# Substitutions in a nanobody against a LysM protein

The target is a LysM domain-containing protein from *Acidihalobacter*, possibly one domain of a longer chain. The site consists mostly of loops, with short stretches of helix and strand.

Target sequence: MLAALKRALPSTYTVVKGNTLWAISGKKKIYGNPYEWPLIYKANASKIHSPDLIFPGQIFTINRSMTRIQIDAAIYHAKHRGAWTLTQPTGSDLKYLHESASQFMQGK

Starting nanobody, 121 residues: QVQLQESGGGLVQPGGSLRLSCAASGFTLGDSYMSWVRQAPGEGREWVSVIDSKGGSAYYVDSVKGRFTIARDNVKNTLYLLMDSLKSDDTAVYYCAKIEPIGRGIADFYWGQGTQVTVSS

In silico complex, binder last:
């Protein structure tokens, strides 16, 4: 148990100056893949108005119980989302947040 | 030099109202992205409202929608948060923030010192 706890991956992340969801997702201790940032967005949707605007001092939950379809939906969204906007989520952001991974991935 | 000073916090009963003020200097508030952010004891900071740099479009976290209003007075260079129907869950330190986009999905933040709002139940 103690040795496993020394290697356990964090379940939360505290935002610091200069962070973006993309960069946080890319950290080895988080997901090691920047394209998985929508997993952070969806897990913290009540705290994130726009995925392009996060605030230093926010504490995010890092979901570690994703299914394969949930990971695939996140990567798909990241690759197809388009241009950075600061204060407004895109229509596809809202669709991704509000649909199940299976619904979001239908026909994709 | 960017400076932000919040005021107007205090102790209020549930259902009460407060108006928070954020006096700005060193920049034109009306040309800036501005935000109110709060932090309850033992919790991370959480956004409350954002107002865009042009046109004044405003956005609110769902828990305050319909109860809080962000506004600015460009003559006084002052940002406001008008809070109605206050609940105990609104108890927090409230910070005014200037958001400066610097590119590539990164923003700088300038913060005031905060003002305490306490809603006693």
């Amino acid at each position: 148990m103690l040795a496993a706890l020394k290697r356990a991956l964090p379940s939360t992340y505290t935002v610091v100056k200069g962070n973006t969801l993309w960069a946080i997702s890319g950290k080895k201790k988080i997901y090691g893949n920047p394209y998985e940032w929508p997993l952070i967005y969806k897990a913290n949707a009540s705290k994130i108005h726009s995925p392009d605007l996060i605030f230093p001092g926010q504490i995010f939950t890092i979901n570690r119980s994703m299914t394969r379809i949930q990971i695939d939906a996140a990567i798909y969204h990241a690759k197809h989302r388009g241009a950075w906007t600061l204060t407004q989520p895109t229509g596809s952001d809202l669709k991704y947040l509000h649909e199940s991974a299976s619904q979001f991935m239908q026909g994709k | 030099q960017v400076q932000l000073q919040e005021s107007g916090g205090g102790l209020v009963q549930p259902g009460g109202s407060l108006r928070l003020s954020c006096a700005a200097s060193g920049f034109t508030l009306g040309d800036s992205y501005m935000s109110w952010v709060r932090q309850a004891p033992g919790e991370g900071r959480e956004w409350v409202s954002v107002i865009d740099s042009k046109g004044g479009s405003a956005y609110y976290v769902d828990s305050v929608k319909g109860r809080f209003t962000i506004a600015r007075d460009n003559v006084k260079n002052t940002l406001y948060l008008l809070m109605d129907s206050l609940k105990s869950d609104d108890t927090a330190v409230y910070y005014c923030a200037k958001i400066e986009p610097i590119g590539r999905g990164i923003a700088d933040f300038y913060w005031g010192q905060g003002t305490q709002v306490t809603v006693s139940s």

Numbering is sequential along each chain and follows no antibody scheme. All structures and effects on binding are computed predictions, not measurements. Each mutant is made from the best design so far, called the working design.

## Isoleucine 99 to serine

The binder's Ile99, in CDR3, rests against target Leu53 and Phe55. Our calculations indicate that serine here strongly disfavors complex formation. No reliable pose emerges, possibly because a small polar group cannot cover this hydrophobic patch.

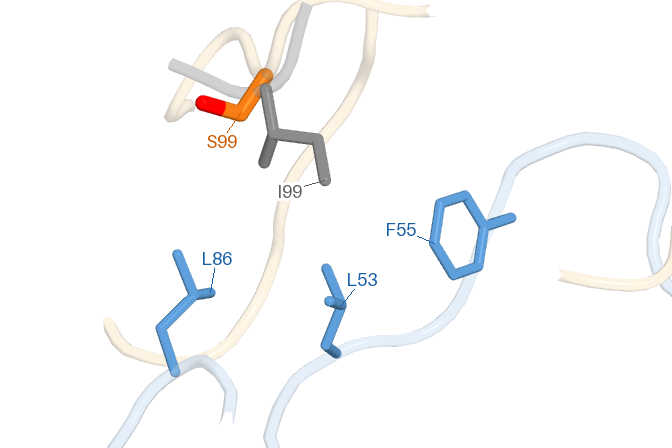
Isoleucine 99 (gray) to serine (orange), overlaid on the earlier pose, with target Leu53, Phe55 and Leu86 (blue). Only one of the repeated predictions is pictured each time, with dashes for its possible hydrogen bonds; the text counts only contacts that most of the models share.

## Serine 35 to arginine, aspartate 52 to proline, phenylalanine 109 to tyrosine

Ser35 in CDR1 touches target Phe55, Asp52 in CDR2 hydrogen-bonds to target Thr87, and Phe109 in CDR3 meets target Leu53, Phe55 and Pro56. The predicted interaction loses much of its strength. The mutant cannot be placed with confidence, and the three effects cannot be separated.

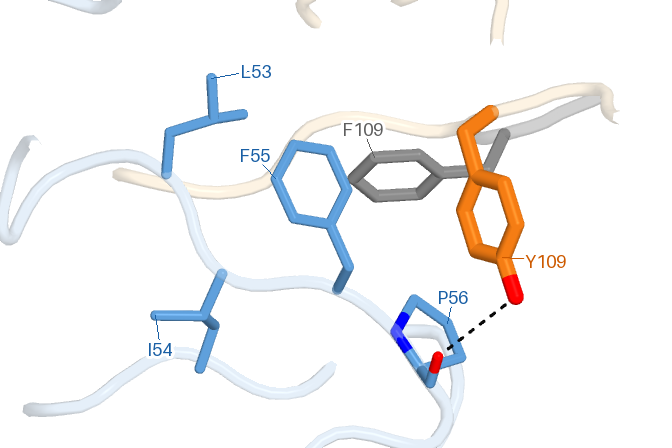
Phenylalanine 109 to tyrosine, with target Leu53, Phe55 and Pro56.

## Glycine 105 to tyrosine

Gly105 in CDR3 grazes target Thr20, Asp52 and Trp84. Next to the working design, the tyrosine mutant is predicted to bind about equally well. The ring packs against these same residues without evident benefit, so glycine stays.

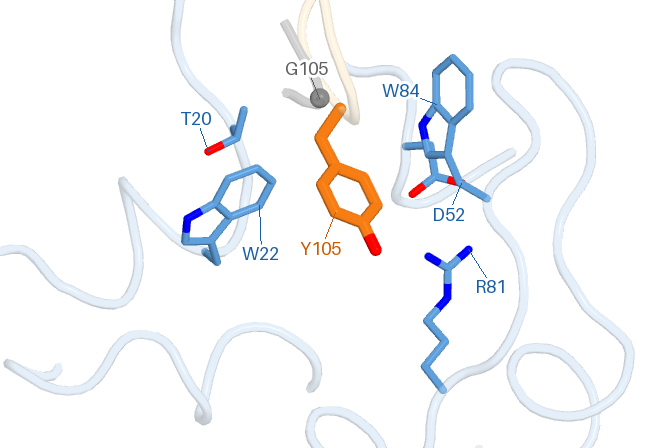
Glycine 105 to tyrosine, with target Thr20, Asp52 and Trp84.

## Tyrosine 33 to aspartate, tyrosine 59 to phenylalanine, arginine 104 to lysine

Tyr33 in CDR1 lies against target Leu86 and Thr87. Tyr59 in CDR2 touches target His49 and Gln88, hydrogen-bonding to the latter, while Arg104 in CDR3 has no steady partner. Calculations indicate that these substitutions together favor complex formation, and all three are carried forward.

Asp33 retains the Thr87 contact, Phe59 keeps the packing without the hydrogen bond, and Lys104 remains unengaged. The binder's Asp52 switches its hydrogen bond from target Thr87 to Gln88, and its Ile99 leaves target Phe55. The rearrangement may suit the Thr87 loop, but no single substitution can be credited.

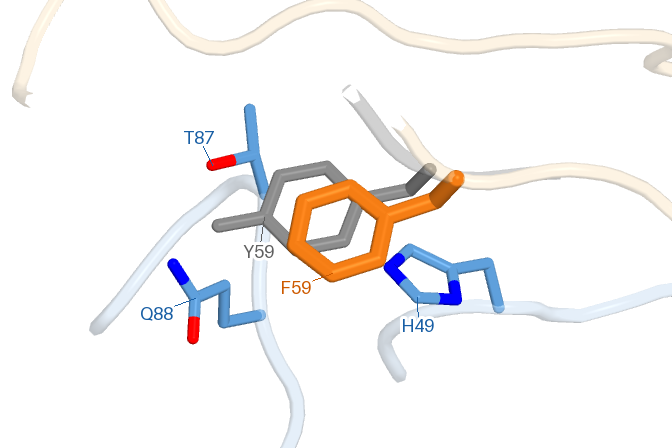
Tyrosine 59 to phenylalanine, with target His49, Thr87 and Gln88.

## Serine 35 to lysine, isoleucine 99 to methionine, phenylalanine 109 to leucine

Between them, these binder residues cover target Leu53, Phe55 and Pro56. The modelled interaction is far weaker than the working design's, and no dependable pose is found. A charge beside Phe55 or altered hydrophobic packing could be responsible.

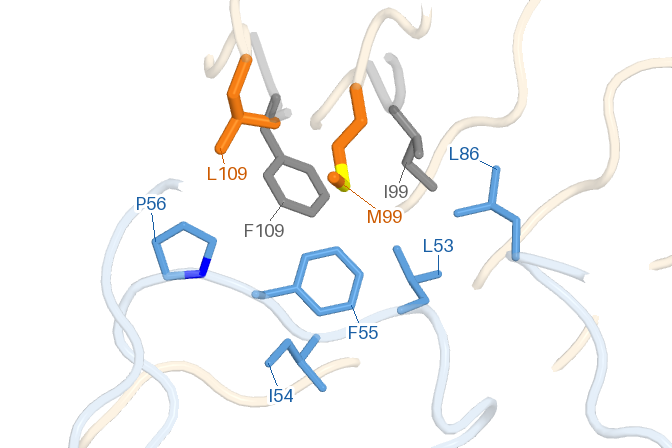
Phenylalanine 109 to leucine and isoleucine 99 to methionine, overlaid on the earlier pose, with target Leu53, Phe55, Pro56 and Leu86.

## Serine 35 to tryptophan

The binder's Ser35 contacts only target Phe55. The tryptophan mutant is predicted to bind far worse than the working design.

The indole reaches target His49, Leu53, Phe55 and Thr87, and binder Asp33 and Lys104 also gain interactions. However, binder Trp47 and Asp52 lose their hydrogen bonds to the target, and Val50 loses its contact with target Thr87. The bulky ring probably displaces its neighbors.

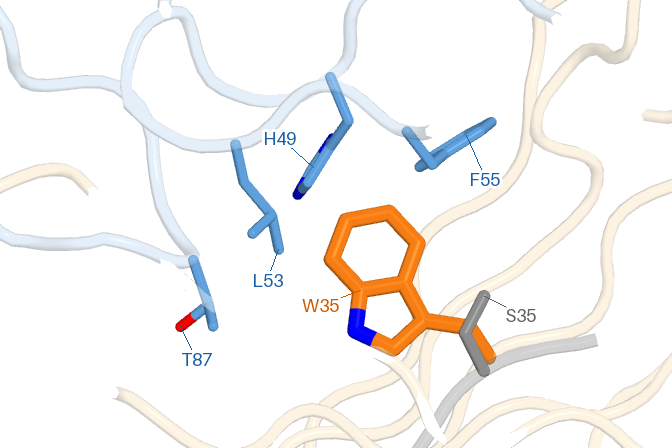
Serine 35 to tryptophan, with target His49, Leu53, Phe55 and Thr87.

## Serine 35 to threonine

The same serine, beside target Phe55, now acquires a methyl group. By our calculations this favors complex formation, and Thr35 joins the working design. It still touches Phe55, although binder Trp47 loses its packing and hydrogen bond with target Lys47. The methyl may fill a small gap beside the Phe55 ring.

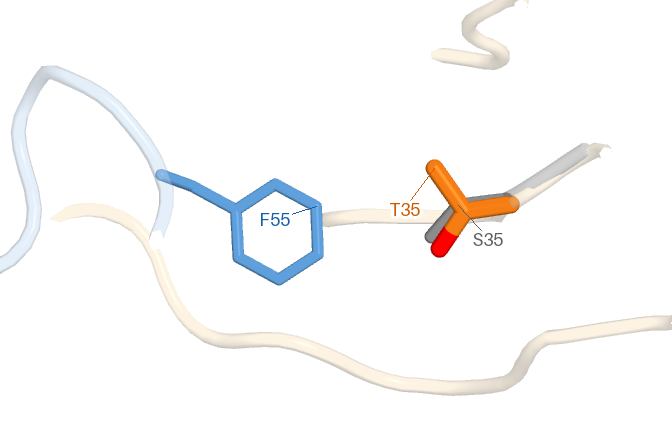
Serine 35 to threonine, with target Phe55.

## Aspartate 33 to threonine, isoleucine 106 to leucine, phenylalanine 109 to isoleucine

In the binder, Asp33 touches target Thr87, Ile106 in CDR3 touches target Gly18, and Phe109 covers the patch around target Phe55. The computed interaction weakens greatly. With no trustworthy pose, the loss cannot be assigned to any one substitution.

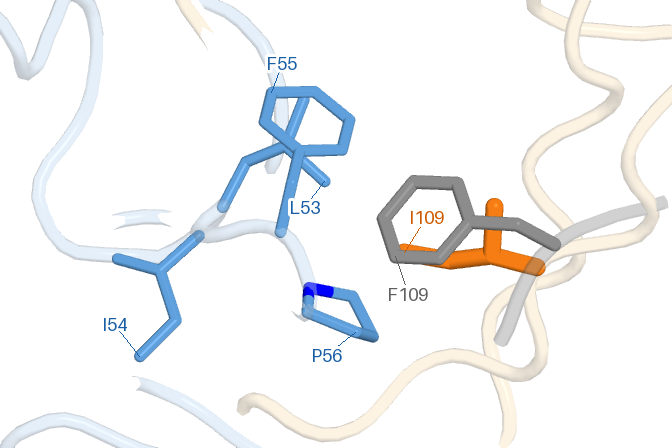
Phenylalanine 109 to isoleucine, with target Leu53, Phe55 and Pro56.

## Phenylalanine 109 to tryptophan

The binder's Phe109 sits against target Leu53, Phe55 and Pro56. Next to the working design, the tryptophan mutant is expected to bind far worse. Its placement is uncertain, but the larger ring may not fit the space.

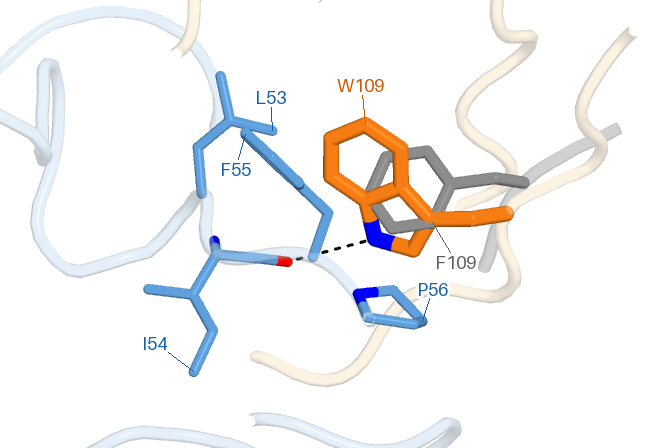
Phenylalanine 109 to tryptophan, with target Leu53, Phe55 and Pro56.

## Phenylalanine 59 to leucine

The binder's Phe59 lies against target His49 and Gln88. Calculations indicate that leucine strongly disfavors complex formation, leaving no reliable pose. Since tyrosine and phenylalanine are both accommodated, these flat target groups probably prefer an aromatic face.

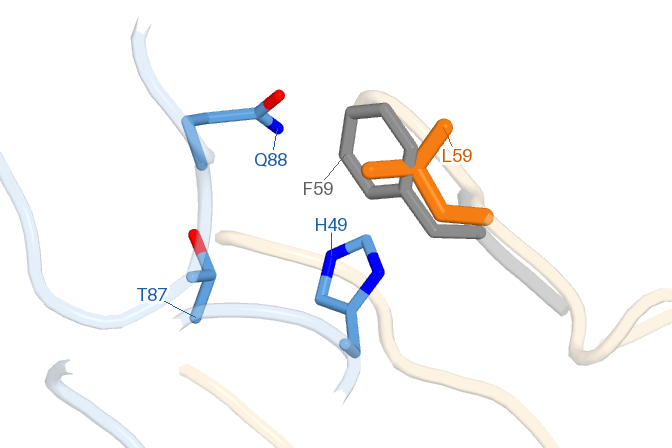
Phenylalanine 59 to leucine, with target His49, Thr87 and Gln88.

## Threonine 35 to serine, lysine 104 to glycine, glycine 105 to histidine

The binder's Thr35 contacts target Phe55, its Lys104 brushes target Trp22, and its Gly105 skims target Thr20, Trp22 and Trp84. The predicted interaction loses strength against the working design.

Ser35 still meets Phe55, Gly104 grazes Thr20, and His105 hydrogen-bonds to target Asp52 and Trp84. Binder Ala107 gains target Leu86, while binder Pro101 leaves Trp84. Reversing the favorable threonine substitution may explain part of the loss.

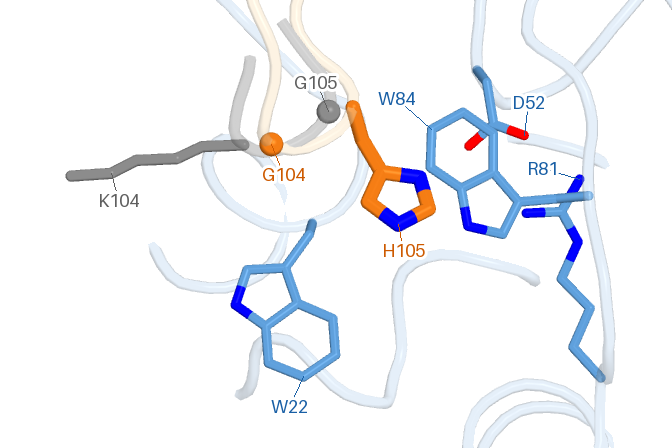
Glycine 105 to histidine and lysine 104 to glycine, with target Trp22, Asp52 and Trp84.

## Glycine 105 to valine, isoleucine 106 to histidine, phenylalanine 109 to methionine

Within CDR3, Gly105 lightly touches target Thr20, Trp22 and Trp84, Ile106 meets target Gly18, and Phe109 covers the target's hydrophobic patch. The mutant is predicted to bind far worse and has no convincing pose. Losing the phenyl ring is a plausible cause, though it is not isolated here.

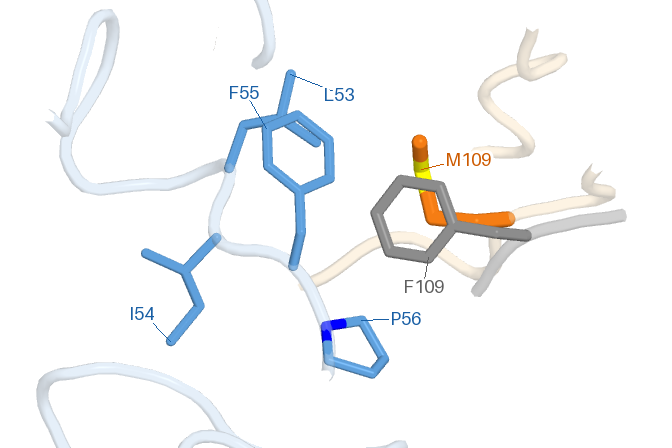
Phenylalanine 109 to methionine, with target Leu53, Phe55 and Pro56.

## Phenylalanine 109 to tyrosine

Made alone, this substitution adds a hydroxyl to the binder ring facing target Leu53, Phe55 and Pro56. Our calculations indicate that it strongly disfavors complex formation. No pose is reliable, but the hydroxyl may lack either room or a polar partner.

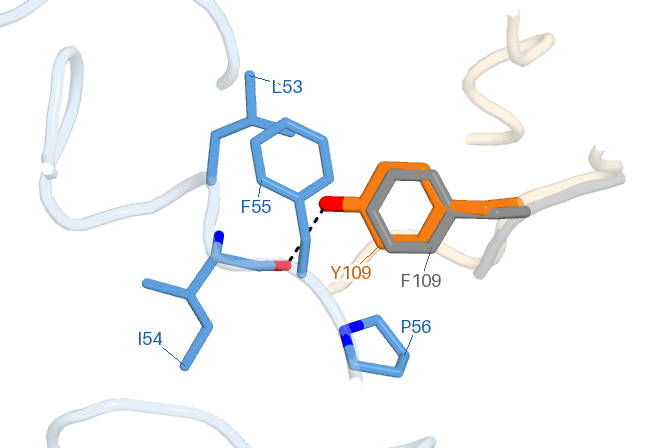
Phenylalanine 109 to tyrosine, with target Leu53, Ile54, Phe55 and Pro56.

## Isoleucine 106 to threonine

The binder's Ile106 rests on target Gly18. With threonine, the modelled interaction loses strength. The shorter side chain only grazes target Gly18 and Thr20, suggesting that it gives up one contact without establishing another.

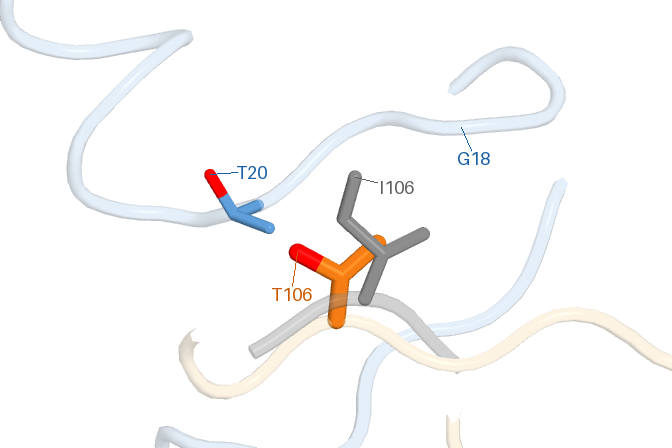
Isoleucine 106 to threonine, with target Gly18 and Thr20.

## Isoleucine 106 to asparagine

An amide now replaces the same hydrocarbon side chain beside target Gly18. The mutant is predicted to bind better and becomes the working design.

Asn106 settles against target Thr20, while binder Ile99 and Pro101 lose contacts with target Leu86 and Trp84, respectively. Asparagine may suit this polar loop while reaching farther than threonine, although it shows no hydrogen bond to the target.

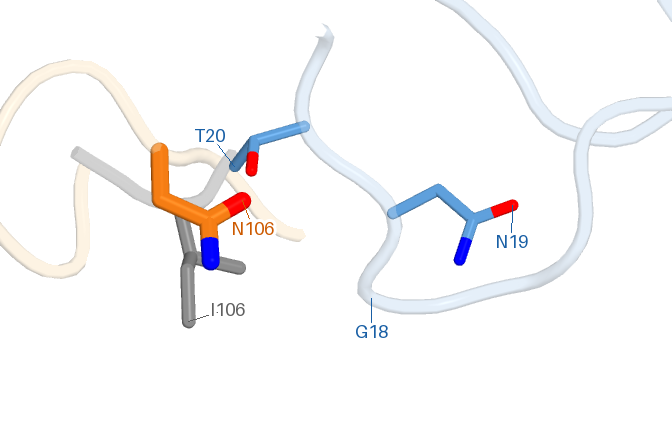
Isoleucine 106 to asparagine, with target Gly18, Asn19 and Thr20.

## Asparagine 106 to leucine

The binder's Asn106, against target Thr20, gives way to a nonpolar residue of similar shape. Calculations indicate that this strongly disfavors complex formation, so asparagine stays. Leucine touches both Gly18 and Thr20 of the target, so lost packing does not explain the result. Polarity may be what matters.

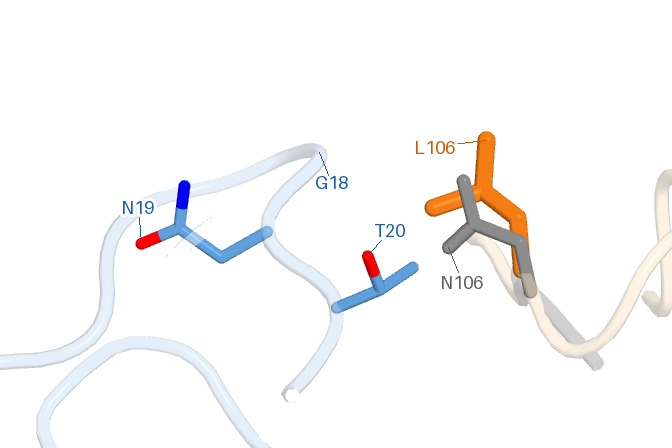
Asparagine 106 to leucine, with target Gly18, Asn19 and Thr20.

## The resulting design and the target's preferences

The best design overall is the asparagine 106 mutant, which also carries Asp33, Thr35, Phe59 and Lys104. It is predicted to bind far better than the starting nanobody, with a confidently modelled interface.

Final sequence: QVQLQESGGGLVQPGGSLRLSCAASGFTLGDSDMTWVRQAPGEGREWVSVIDSKGGSAFYVDSVKGRFTIARDNVKNTLYLLMDSLKSDDTAVYYCAKIEPIGKGNADFYWGQGTQVTVSS

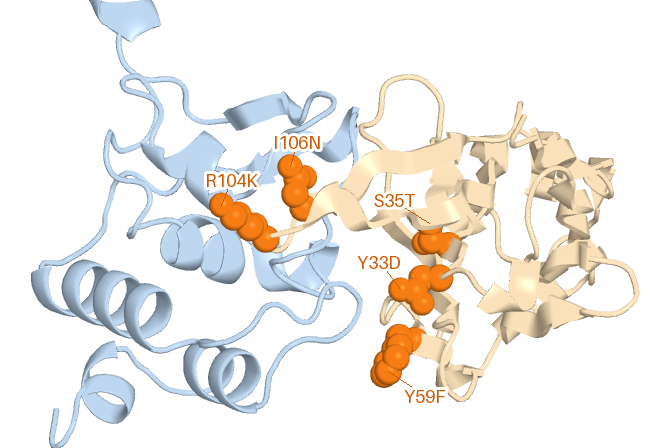
The final complex, with the target pale blue, the binder pale orange and the substituted side chains as orange spheres.

The predictions favor a close fit around target Leu53, Phe55 and Pro56, supplied by binder Thr35, Ile99 and Phe109 with framework Val37, Trp47 and Trp111. Framework Arg45 adds a backbone hydrogen bond to target Gly57. Around this patch, the favored choices are phenylalanine at 109, a hydrophobic side chain such as isoleucine at 99, and a small one at 35, preferably threonine.

At the polar margins, the predictions favor an aromatic ring at binder position 59, against target His49 and Gln88, and asparagine at 106, against target Thr20. Binder Asp33 and Asp52 meet target Thr87 and Gln88, though neither is tested alone.

The predictions argue against tyrosine or tryptophan at 109, serine at 99, tryptophan at 35, leucine at 59, and leucine or threonine at 106. Extra contacts from position 105 bring no evident predicted gain.